# Editing a minibinder against a DUF4873 domain

The surface covered by this binder is a patchwork of a short helix, stretches of strand and the loops around them. It mixes exposed hydrophobic side chains with small polar ones and with backbone groups available for hydrogen bonds. It belongs to a DUF4873 domain-containing protein from Streptomycetaceae, and the sequence used here may be just one domain of that protein.

Target sequence: MDDIEDNQPTEAYIGPATVVTSSGFIPVEAELFIRPDPTGTTVLKTWSGHLEADTDVNLFAVATSPCTLRLPDGREGTFMPGAVTVGTGVIPVTGRGLAPFASE

Starting binder, 78 residues: SEEREIMLEWLRENLTEGEGEYLLSLVKEVAREMGVNFSEETIEGIMFFVANNLGDIGKKSKEEIKDMIRIAAKMALQ

The predicted pose of the binder on its target:
């Protein structure tokens, strides 16, 4: 019974990205995933994951505002930041709207 | 900016007017305790951080809210 618990790859993006903030661009490494809507419909999908910036980067702008994530190919998406632990460089993300890495 | 407008709209949708006034009063209280003077934009960002990370602030203690404010305020001062 016990599947290895990811039997369908939801779409994912693991790679470099840029957070566009009012104070500039922050390079990050992204690990992001699209999940099926928990209500079981395929009409609405959510994306989430985390971003990693250098630990010496001040993340105030990212932690206090929705931000734009830009992929290397220029596609963009908006995310809501989660709780940011000072000094770790990790930014949890909850996507708004369509994932910038979604197929089609 | 568009991000600021999205954040302000989010705040209006996720806080009642009373919760917004209360949270604002606590941000100002913490700023006074720290001896700092934050811009309006910084205050709004701290409010967003707190509401987004704590969730329903109507169910949180004053000290829980102030602790979260202090986290954001310290980030603002880095």
């Amino acid at each position: 019974m016990d599947d290895i618990e990811d039997n369908q790859p939801t779409e994912a993006y693991i790679g470099p990205a840029t957070v566009v903030t009012s104070s500039g661009f922050i390079p990050v490494e992204a690990e992001l995933f699209i999940r099926p809507d928990p209500t079981g419909t395929t009409v609405l999908k959510t994306w989430s994951g985390h971003l990693e910036a250098d630990t010496d980067v001040n993340l105030f702008a990212v932690a206090t505002s929705p931000c734009t994530l830009r992929l290397p190919d220029g596609r963009e998406g908006t995310f809501m930041p989660g709780a940011v632990t000072v000094g770790t460089g990790v930014i949890p993300v909850t996507g708004r709207g369509l994932a910038p890495f979604a197929s089609e | 900016s568009e991000e600021r407008e999205i954040m302000l709209e989010w705040l209006r949708e996720n806080l009642t007017e009373g919760e917004g006034e209360y949270l604002l009063s606590l941000v100002k209280e913490v700023a006074r305790e720290m001896g700092v003077n934050f811009s309006e934009e910084t205050i709004e960002g701290i409010m967003f951080f707190v509401a987004n990370n704590l969730g329903d602030i109507g169910k949180k203690s004053k000290e829980e809210i102030k602790d979260m404010i202090r986290i954001a305020a310290k980030m603002a001062l880095q």

In the starting model, the binder's first helix lay against the target's Pro66, Thr68, Met80 and Arg96. Its third helix reached the target's Phe60, Ala63 to Ser65, Met80, Pro81 and Ala83, while its fourth met Leu59, Phe60 and Val86. All structures and binding changes described here were computed, and none was checked by experiment.

Each variant carried a single edit to the binder and was compared with the parent, meaning the best design up to that point.

1. Gly45Pro left the modelled interaction about the same. The glycine, in the binder's third helix, only grazed the target's Thr64. Proline rested against both Thr64 and Phe60 of the target, and the binder's Phe49 also reached Thr64. Proline tends to strain a helix, which may have offset the added contact. The parent was kept.

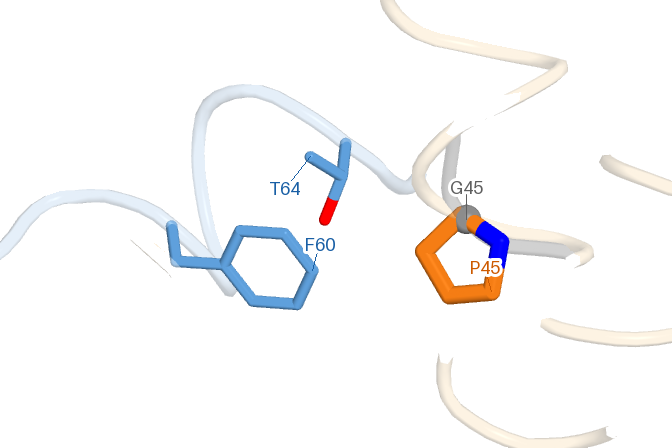
Gly45Pro beside the target's Phe60 and Thr64, with the old side chain in gray, the new one in orange and target residues in blue. These views use one predicted model apiece and draw its polar contacts as dashes; the text goes by what most predictions agree on, which may be fewer bonds.

2. Ile46Ala came out behind in the prediction. This third-helix isoleucine had leaned on the target's Phe60, and with alanine the complex could not be modelled reliably. A lone methyl group probably covered too little of the aromatic ring.

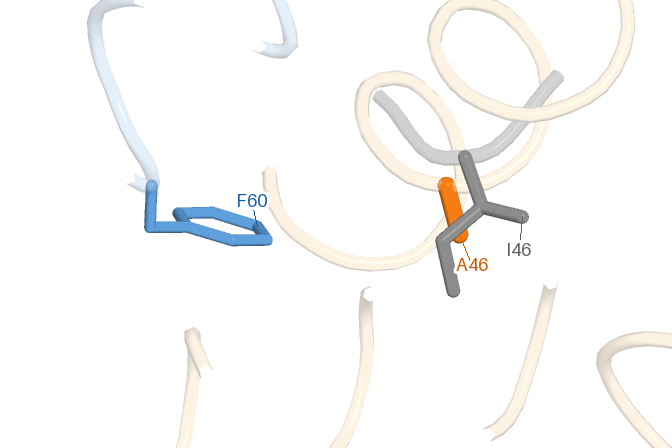
Ile46Ala and the target's Phe60.

3. Ala76Gln was level with the parent by the score. Both side chains, in the binder's fourth helix, touched the target's Phe60. The flexible glutamine apparently found room, but it gained no new partner and was not carried forward.

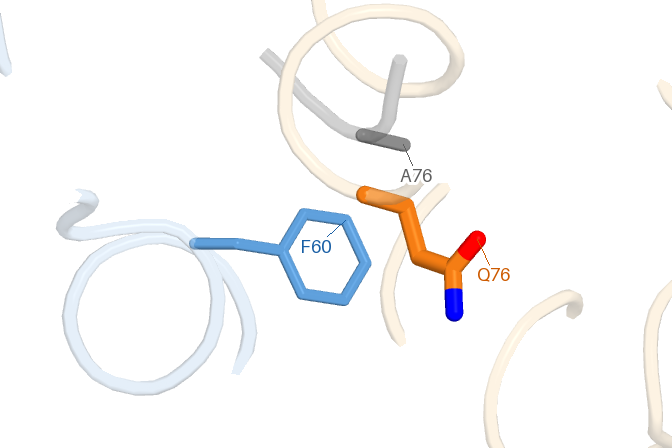
Ala76Gln next to the target's Phe60.

4. With Phe48Trp, the modelled interaction got much weaker. From the third helix, the phenylalanine had bridged the target's Thr64 and Ser65 on one side and Met80 and Pro81 on the other. Tryptophan gave no dependable binding arrangement, suggesting that its double ring was too bulky for this space.

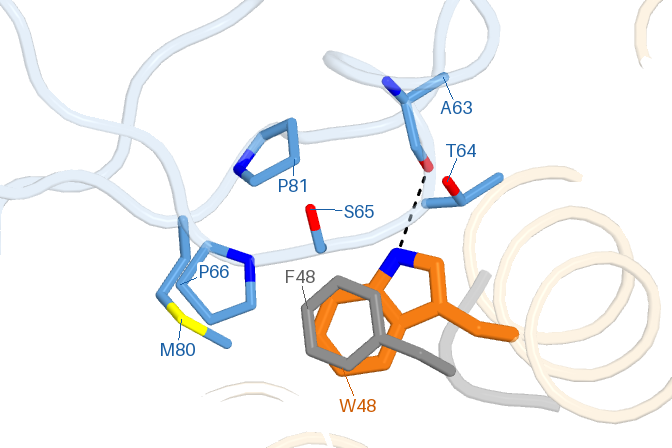
Phe48Trp among the target's Ala63, Thr64, Ser65, Pro66, Met80 and Pro81.

5. Phe49Leu was far inferior by the score. The phenylalanine, next along the same helix, had covered the target's Ala63, and the leucine variant could not be placed with confidence. Leucine is also hydrophobic, so the ring's reach or flat shape may have mattered, though such a modest contact hardly explains so large a loss.

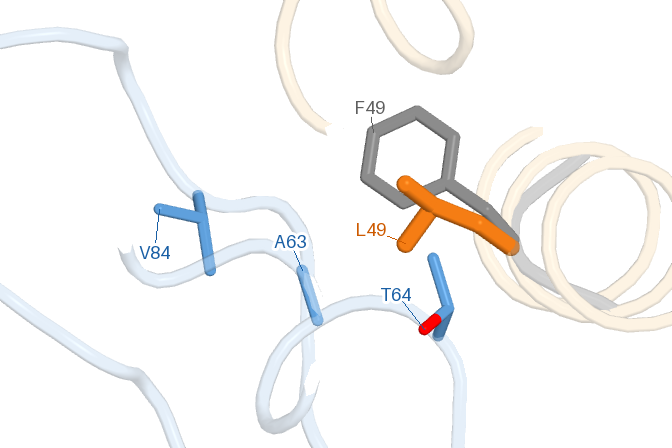
Phe49Leu laid onto the parent's pose, with the target's Ala63, Thr64 and Val84.

6. Gly45Arg came out ahead in the prediction. Where glycine had scarcely met the target, arginine lay against the target's Phe60 and Thr64 and formed hydrogen bonds to Thr64 and the backbone of Ala61. Proline had reached Phe60 and Thr64 without benefit, so the gain plausibly came from arginine's hydrogen-bonding tip, perhaps helped by its better fit in a helix. This variant became the parent.

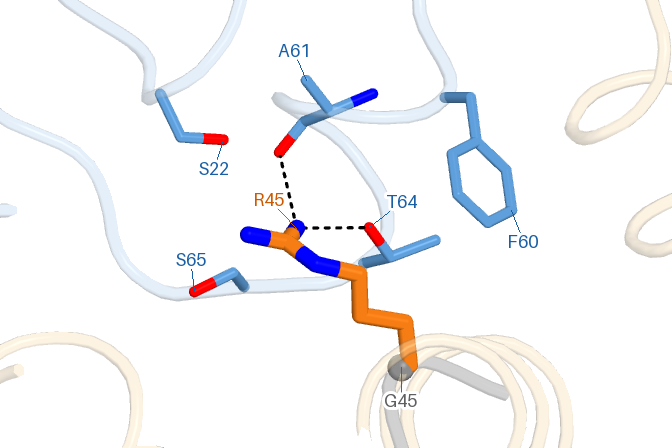
Gly45Arg with the target's Ser22, Phe60, Ala61, Thr64 and Ser65.

7. Phe49Leu, now made alongside Arg45, again left the modelled interaction much weaker. In this parent the ring touched the target's Thr64 as well as Ala63, and leucine once more produced no trustworthy complex. The repeat supported the idea that hydrophobicity alone was insufficient here.

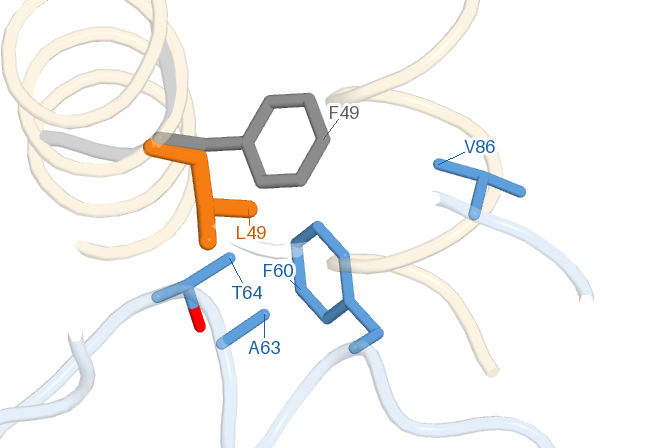
Phe49Leu superimposed on the parent's pose, near the target's Phe60, Ala63, Thr64 and Val86.

8. Phe48Tyr made little difference to the prediction. Tyrosine kept the contacts with the target's Thr64, Ser65, Met80 and Pro81, lost the one with Ala63 and added a hydrogen bond to the Pro81 backbone. The site seemed to accept either six-membered ring, but the extra bond brought no net gain, and phenylalanine stayed.

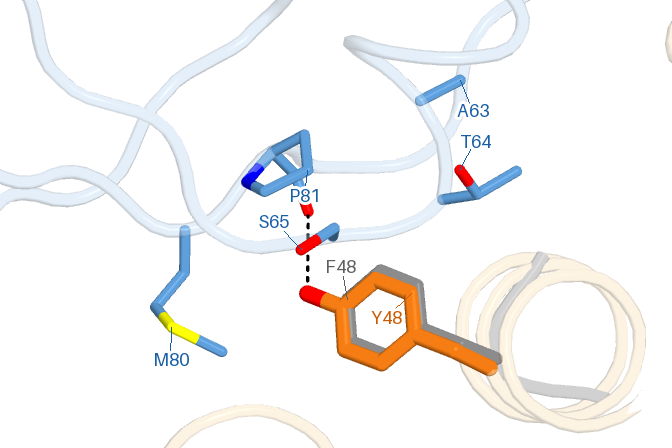
Phe48Tyr with the target's Ala63, Thr64, Ser65, Met80 and Pro81.

9. Met75Ile fell far behind in the prediction. This fourth-helix methionine had nestled against the target's Leu59 and Phe60 while its backbone hydrogen-bonded to the target's Asn58. With isoleucine, the binder's placement became uncertain. Branching close to the backbone may have crowded a spot suited to a longer, slimmer side chain.

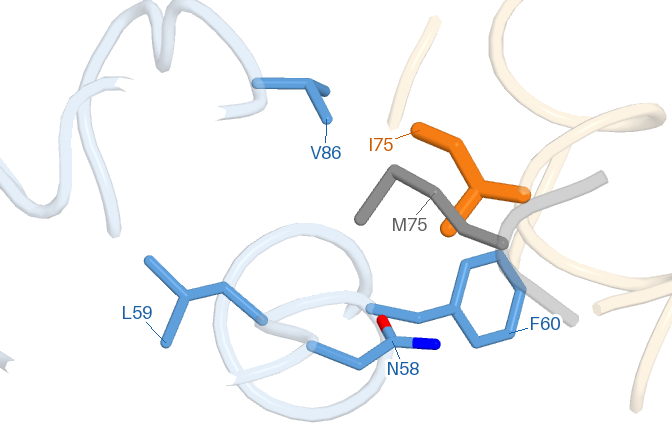
Met75Ile beside the target's Asn58, Leu59, Phe60 and Val86.

10. Phe48Gln was markedly inferior by the score. The ring's contacts, spanning the target's Ala63 to Ser65, Met80 and Pro81, gave way to a model with no reliable interface. A flexible polar amide was probably a poor substitute for a broad, flat face against methionine and proline.

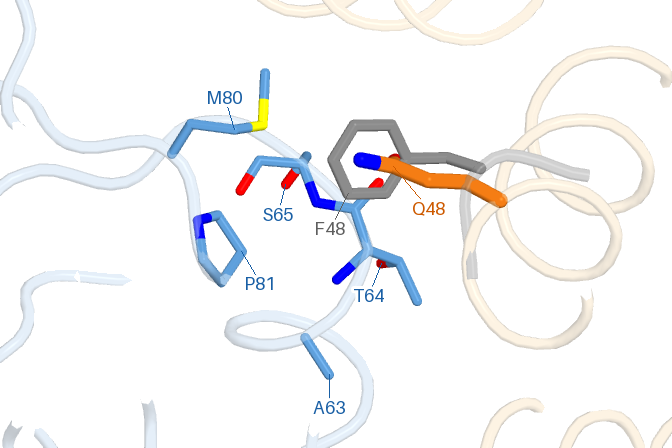
Phe48Gln amid the target's Ala63, Thr64, Ser65, Met80 and Pro81.

11. Asn53Tyr weakened the modelled interaction. The asparagine, in the third helix, had touched the target's Ala83 and hydrogen-bonded to the backbone of Val84. Tyrosine lay against both residues but lost that bond. On this target loop, satisfying the backbone seemed to be worth more than added bulk.

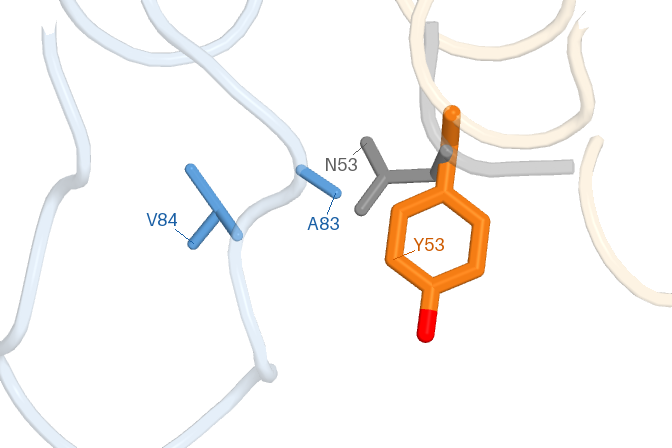
Asn53Tyr at the target's Ala83 and Val84.

12. Asn52Ser came out behind the parent in the prediction. This neighbouring asparagine had made hydrogen bonds to the target's backbone at Pro81 and Gly82, whereas serine held no consistent contact with the target. Although polar, it was probably too short to span the gap.

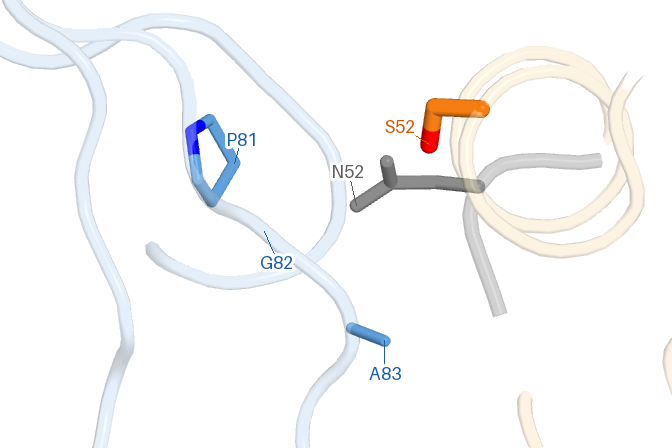
Asn52Ser facing the target's Pro81, Gly82 and Ala83.

13. Asn52Asp was also inferior by the score. Aspartate only brushed the target's Met80, Pro81 and Gly82, and the hydrogen bonds were gone. It has nearly the shape of asparagine but carries a negative charge and normally cannot donate a hydrogen bond. That suggested the target was presenting backbone carbonyls in need of a donor.

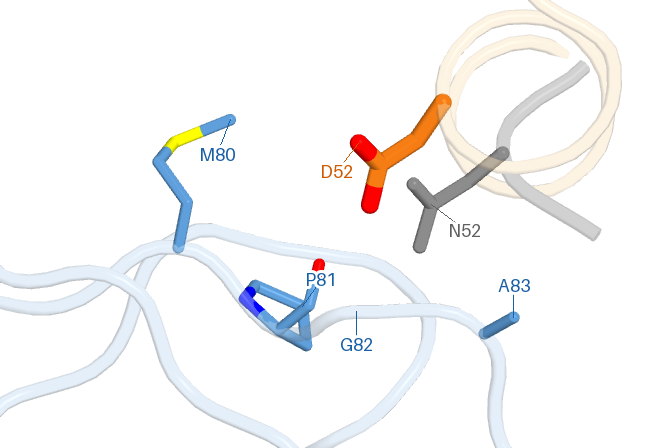
Asn52Asp near the target's Met80, Pro81, Gly82 and Ala83.

14. After Ala76Pro, the modelled interaction was far weaker. Alanine had sat against the target's Phe60, but the proline variant had no convincing bound position. Since glutamine had been tolerated, size alone was an unlikely cause. Proline lacks a backbone NH and may have distorted the end of the fourth helix.

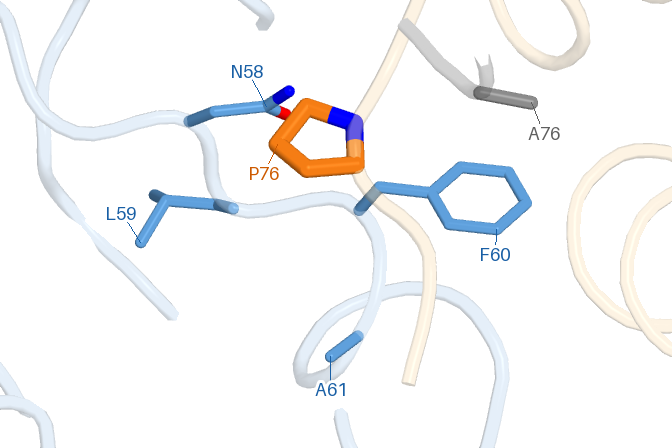
Ala76Pro laid onto the parent's pose, with the target's Asn58, Leu59, Phe60 and Ala61.

15. Phe48Val lost ground in the prediction. Valine retained only the contact with the target's Thr64, letting go of Ala63, Ser65, Met80 and Pro81. The binder's Arg45 also lost its hydrogen bond to the target's Ala61 backbone. Valine was nonpolar but seemingly too small to bridge the site as phenylalanine and tyrosine had.

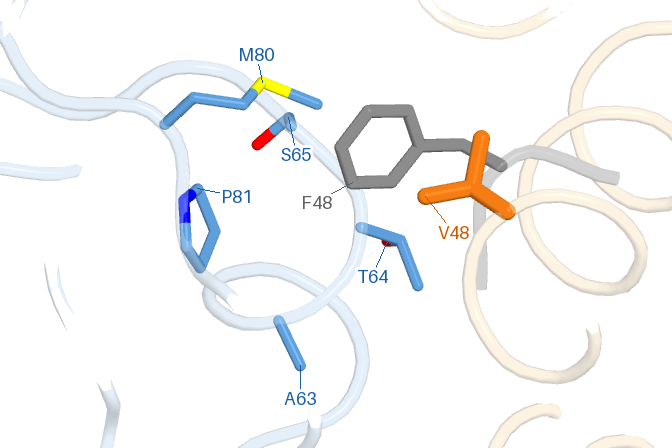
Phe48Val with the target's Ala63, Thr64, Ser65, Met80 and Pro81.

16. Asn52Gly proved far inferior by the score. The amide that had bonded to the target's Pro81 and Gly82 backbone was removed altogether, and no credible complex emerged. Glycine may also have loosened the third helix, which would explain a steeper drop than with serine or aspartate.

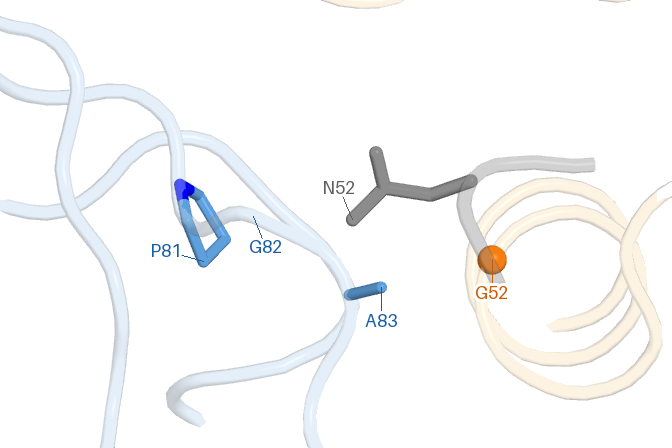
Asn52Gly opposite the target's Pro81, Gly82 and Ala83.

17. With Ala72Val, the modelled interaction got much stronger. Alanine, in the fourth helix, had only skimmed the target's Phe60, whereas valine settled against it. Its added methyl groups probably filled a gap beside the ring. The gain came even though the binder's Ile46 lost its own contact with that residue. Val72 joined Arg45 in the parent.

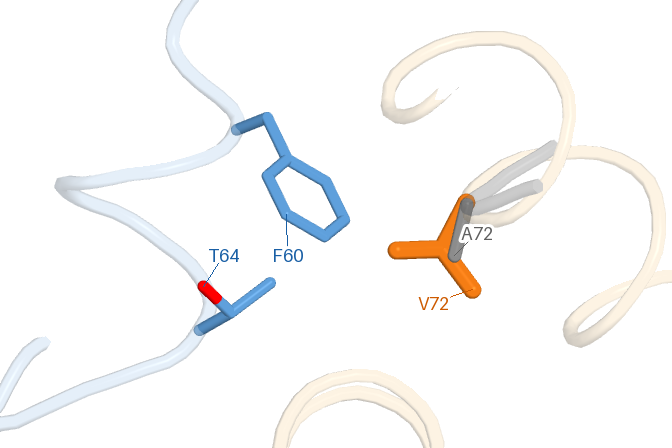
Ala72Val beside the target's Phe60 and Thr64.

18. Met75Gln was superior by the score. Glutamine kept the backbone hydrogen bond to the target's Asn58 and the contact with Leu59. It left the target's Phe60, but now lay against Asn58 and hydrogen-bonded to the Leu59 backbone. Elsewhere, the binder's Thr42 and Ile46 closed in on the target's Phe60, and the binder's Arg45 moved its backbone-directed bond from the target's Ala61 to Phe60. Unlike isoleucine, glutamine preserves methionine's slender reach, and its polar tip and the repacking may both have helped. The edit was carried forward.

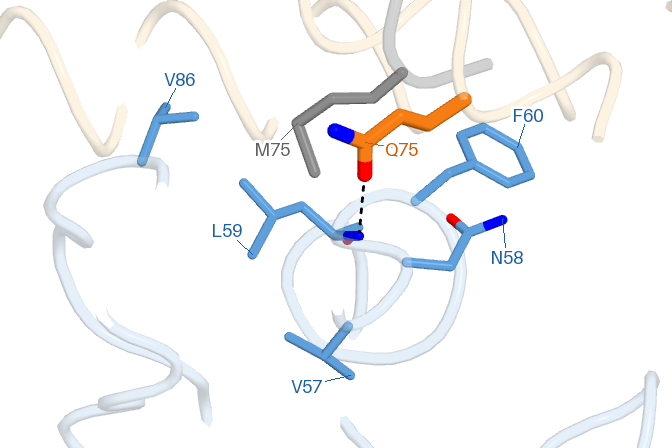
Met75Gln with the target's Val57, Asn58, Leu59, Phe60 and Val86.

19. Ala76Leu came out far behind in the prediction. Alanine had touched the target's Phe60, but leucine met the target's Thr64 instead, and the binder's Thr42 and Arg45 lost their hold on Phe60. In the first helix, the binder's Glu3 gained contacts with the target's Cys67 and Thr68, and its Met7 with the target's Pro66, without making up the loss. Leucine's forked end may have shifted the binder in a way that the more pliable glutamine had not, although glutamine was tested in an earlier parent. Alanine stayed.

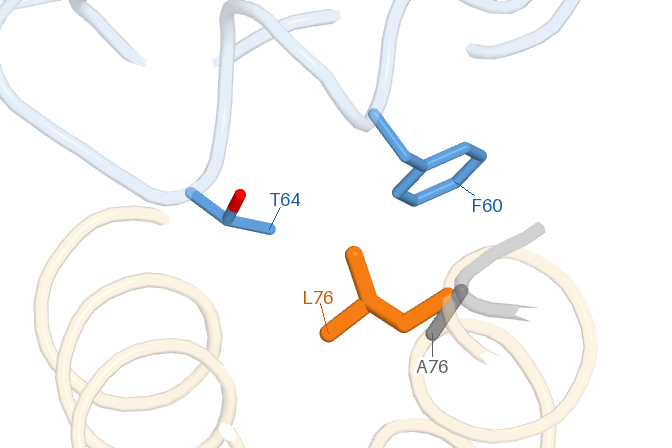
Ala76Leu with the target's Phe60 and Thr64.

The best design overall was variant 18, combining Gly45Arg, Ala72Val and Met75Gln. It was far superior to the starting binder by the score, and its interface was predicted with confidence.

Final binder: SEEREIMLEWLRENLTEGEGEYLLSLVKEVAREMGVNFSEETIERIMFFVANNLGDIGKKSKEEIKDMIRIVAKQALQ

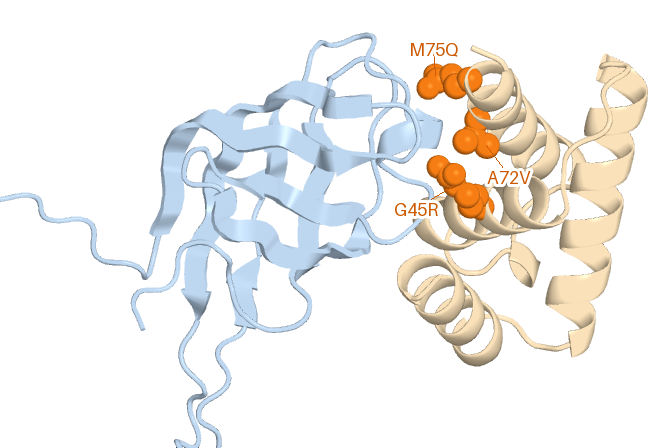
The whole final complex, with the target in pale blue, the binder in pale orange and the side chains that differ from the start as orange spheres.

For this target, the predictions favored a binder that closely surrounded the target's Phe60, as Thr42, Arg45, Ile46, Val72 and Ala76 did in the final design. That meant a compact hydrophobic side chain at binder position 72, more than a methyl at 46, and something small or pliable at 76. Beside this cluster they favored aromatic rings: phenylalanine or tyrosine at 48 to bridge the target's Thr64, Ser65, Met80 and Pro81, and phenylalanine at 49 over the target's Leu59, Ala63, Thr64 and Val84. The binder's Glu3, Ile6, Trp10 and Ile71 also made contact but were never varied.

The predictions also favored polar side chains able to reach the target's backbone: arginine at binder position 45 for the target's Phe60, asparagines at 52 and 53 for its Pro81 and Val84, and glutamine at 75 for its Leu59. They argued against tryptophan, glutamine or valine at 48, leucine at 49, a shorter or acidic residue at 52, tyrosine at 53, isoleucine at 75, and proline or leucine at 76.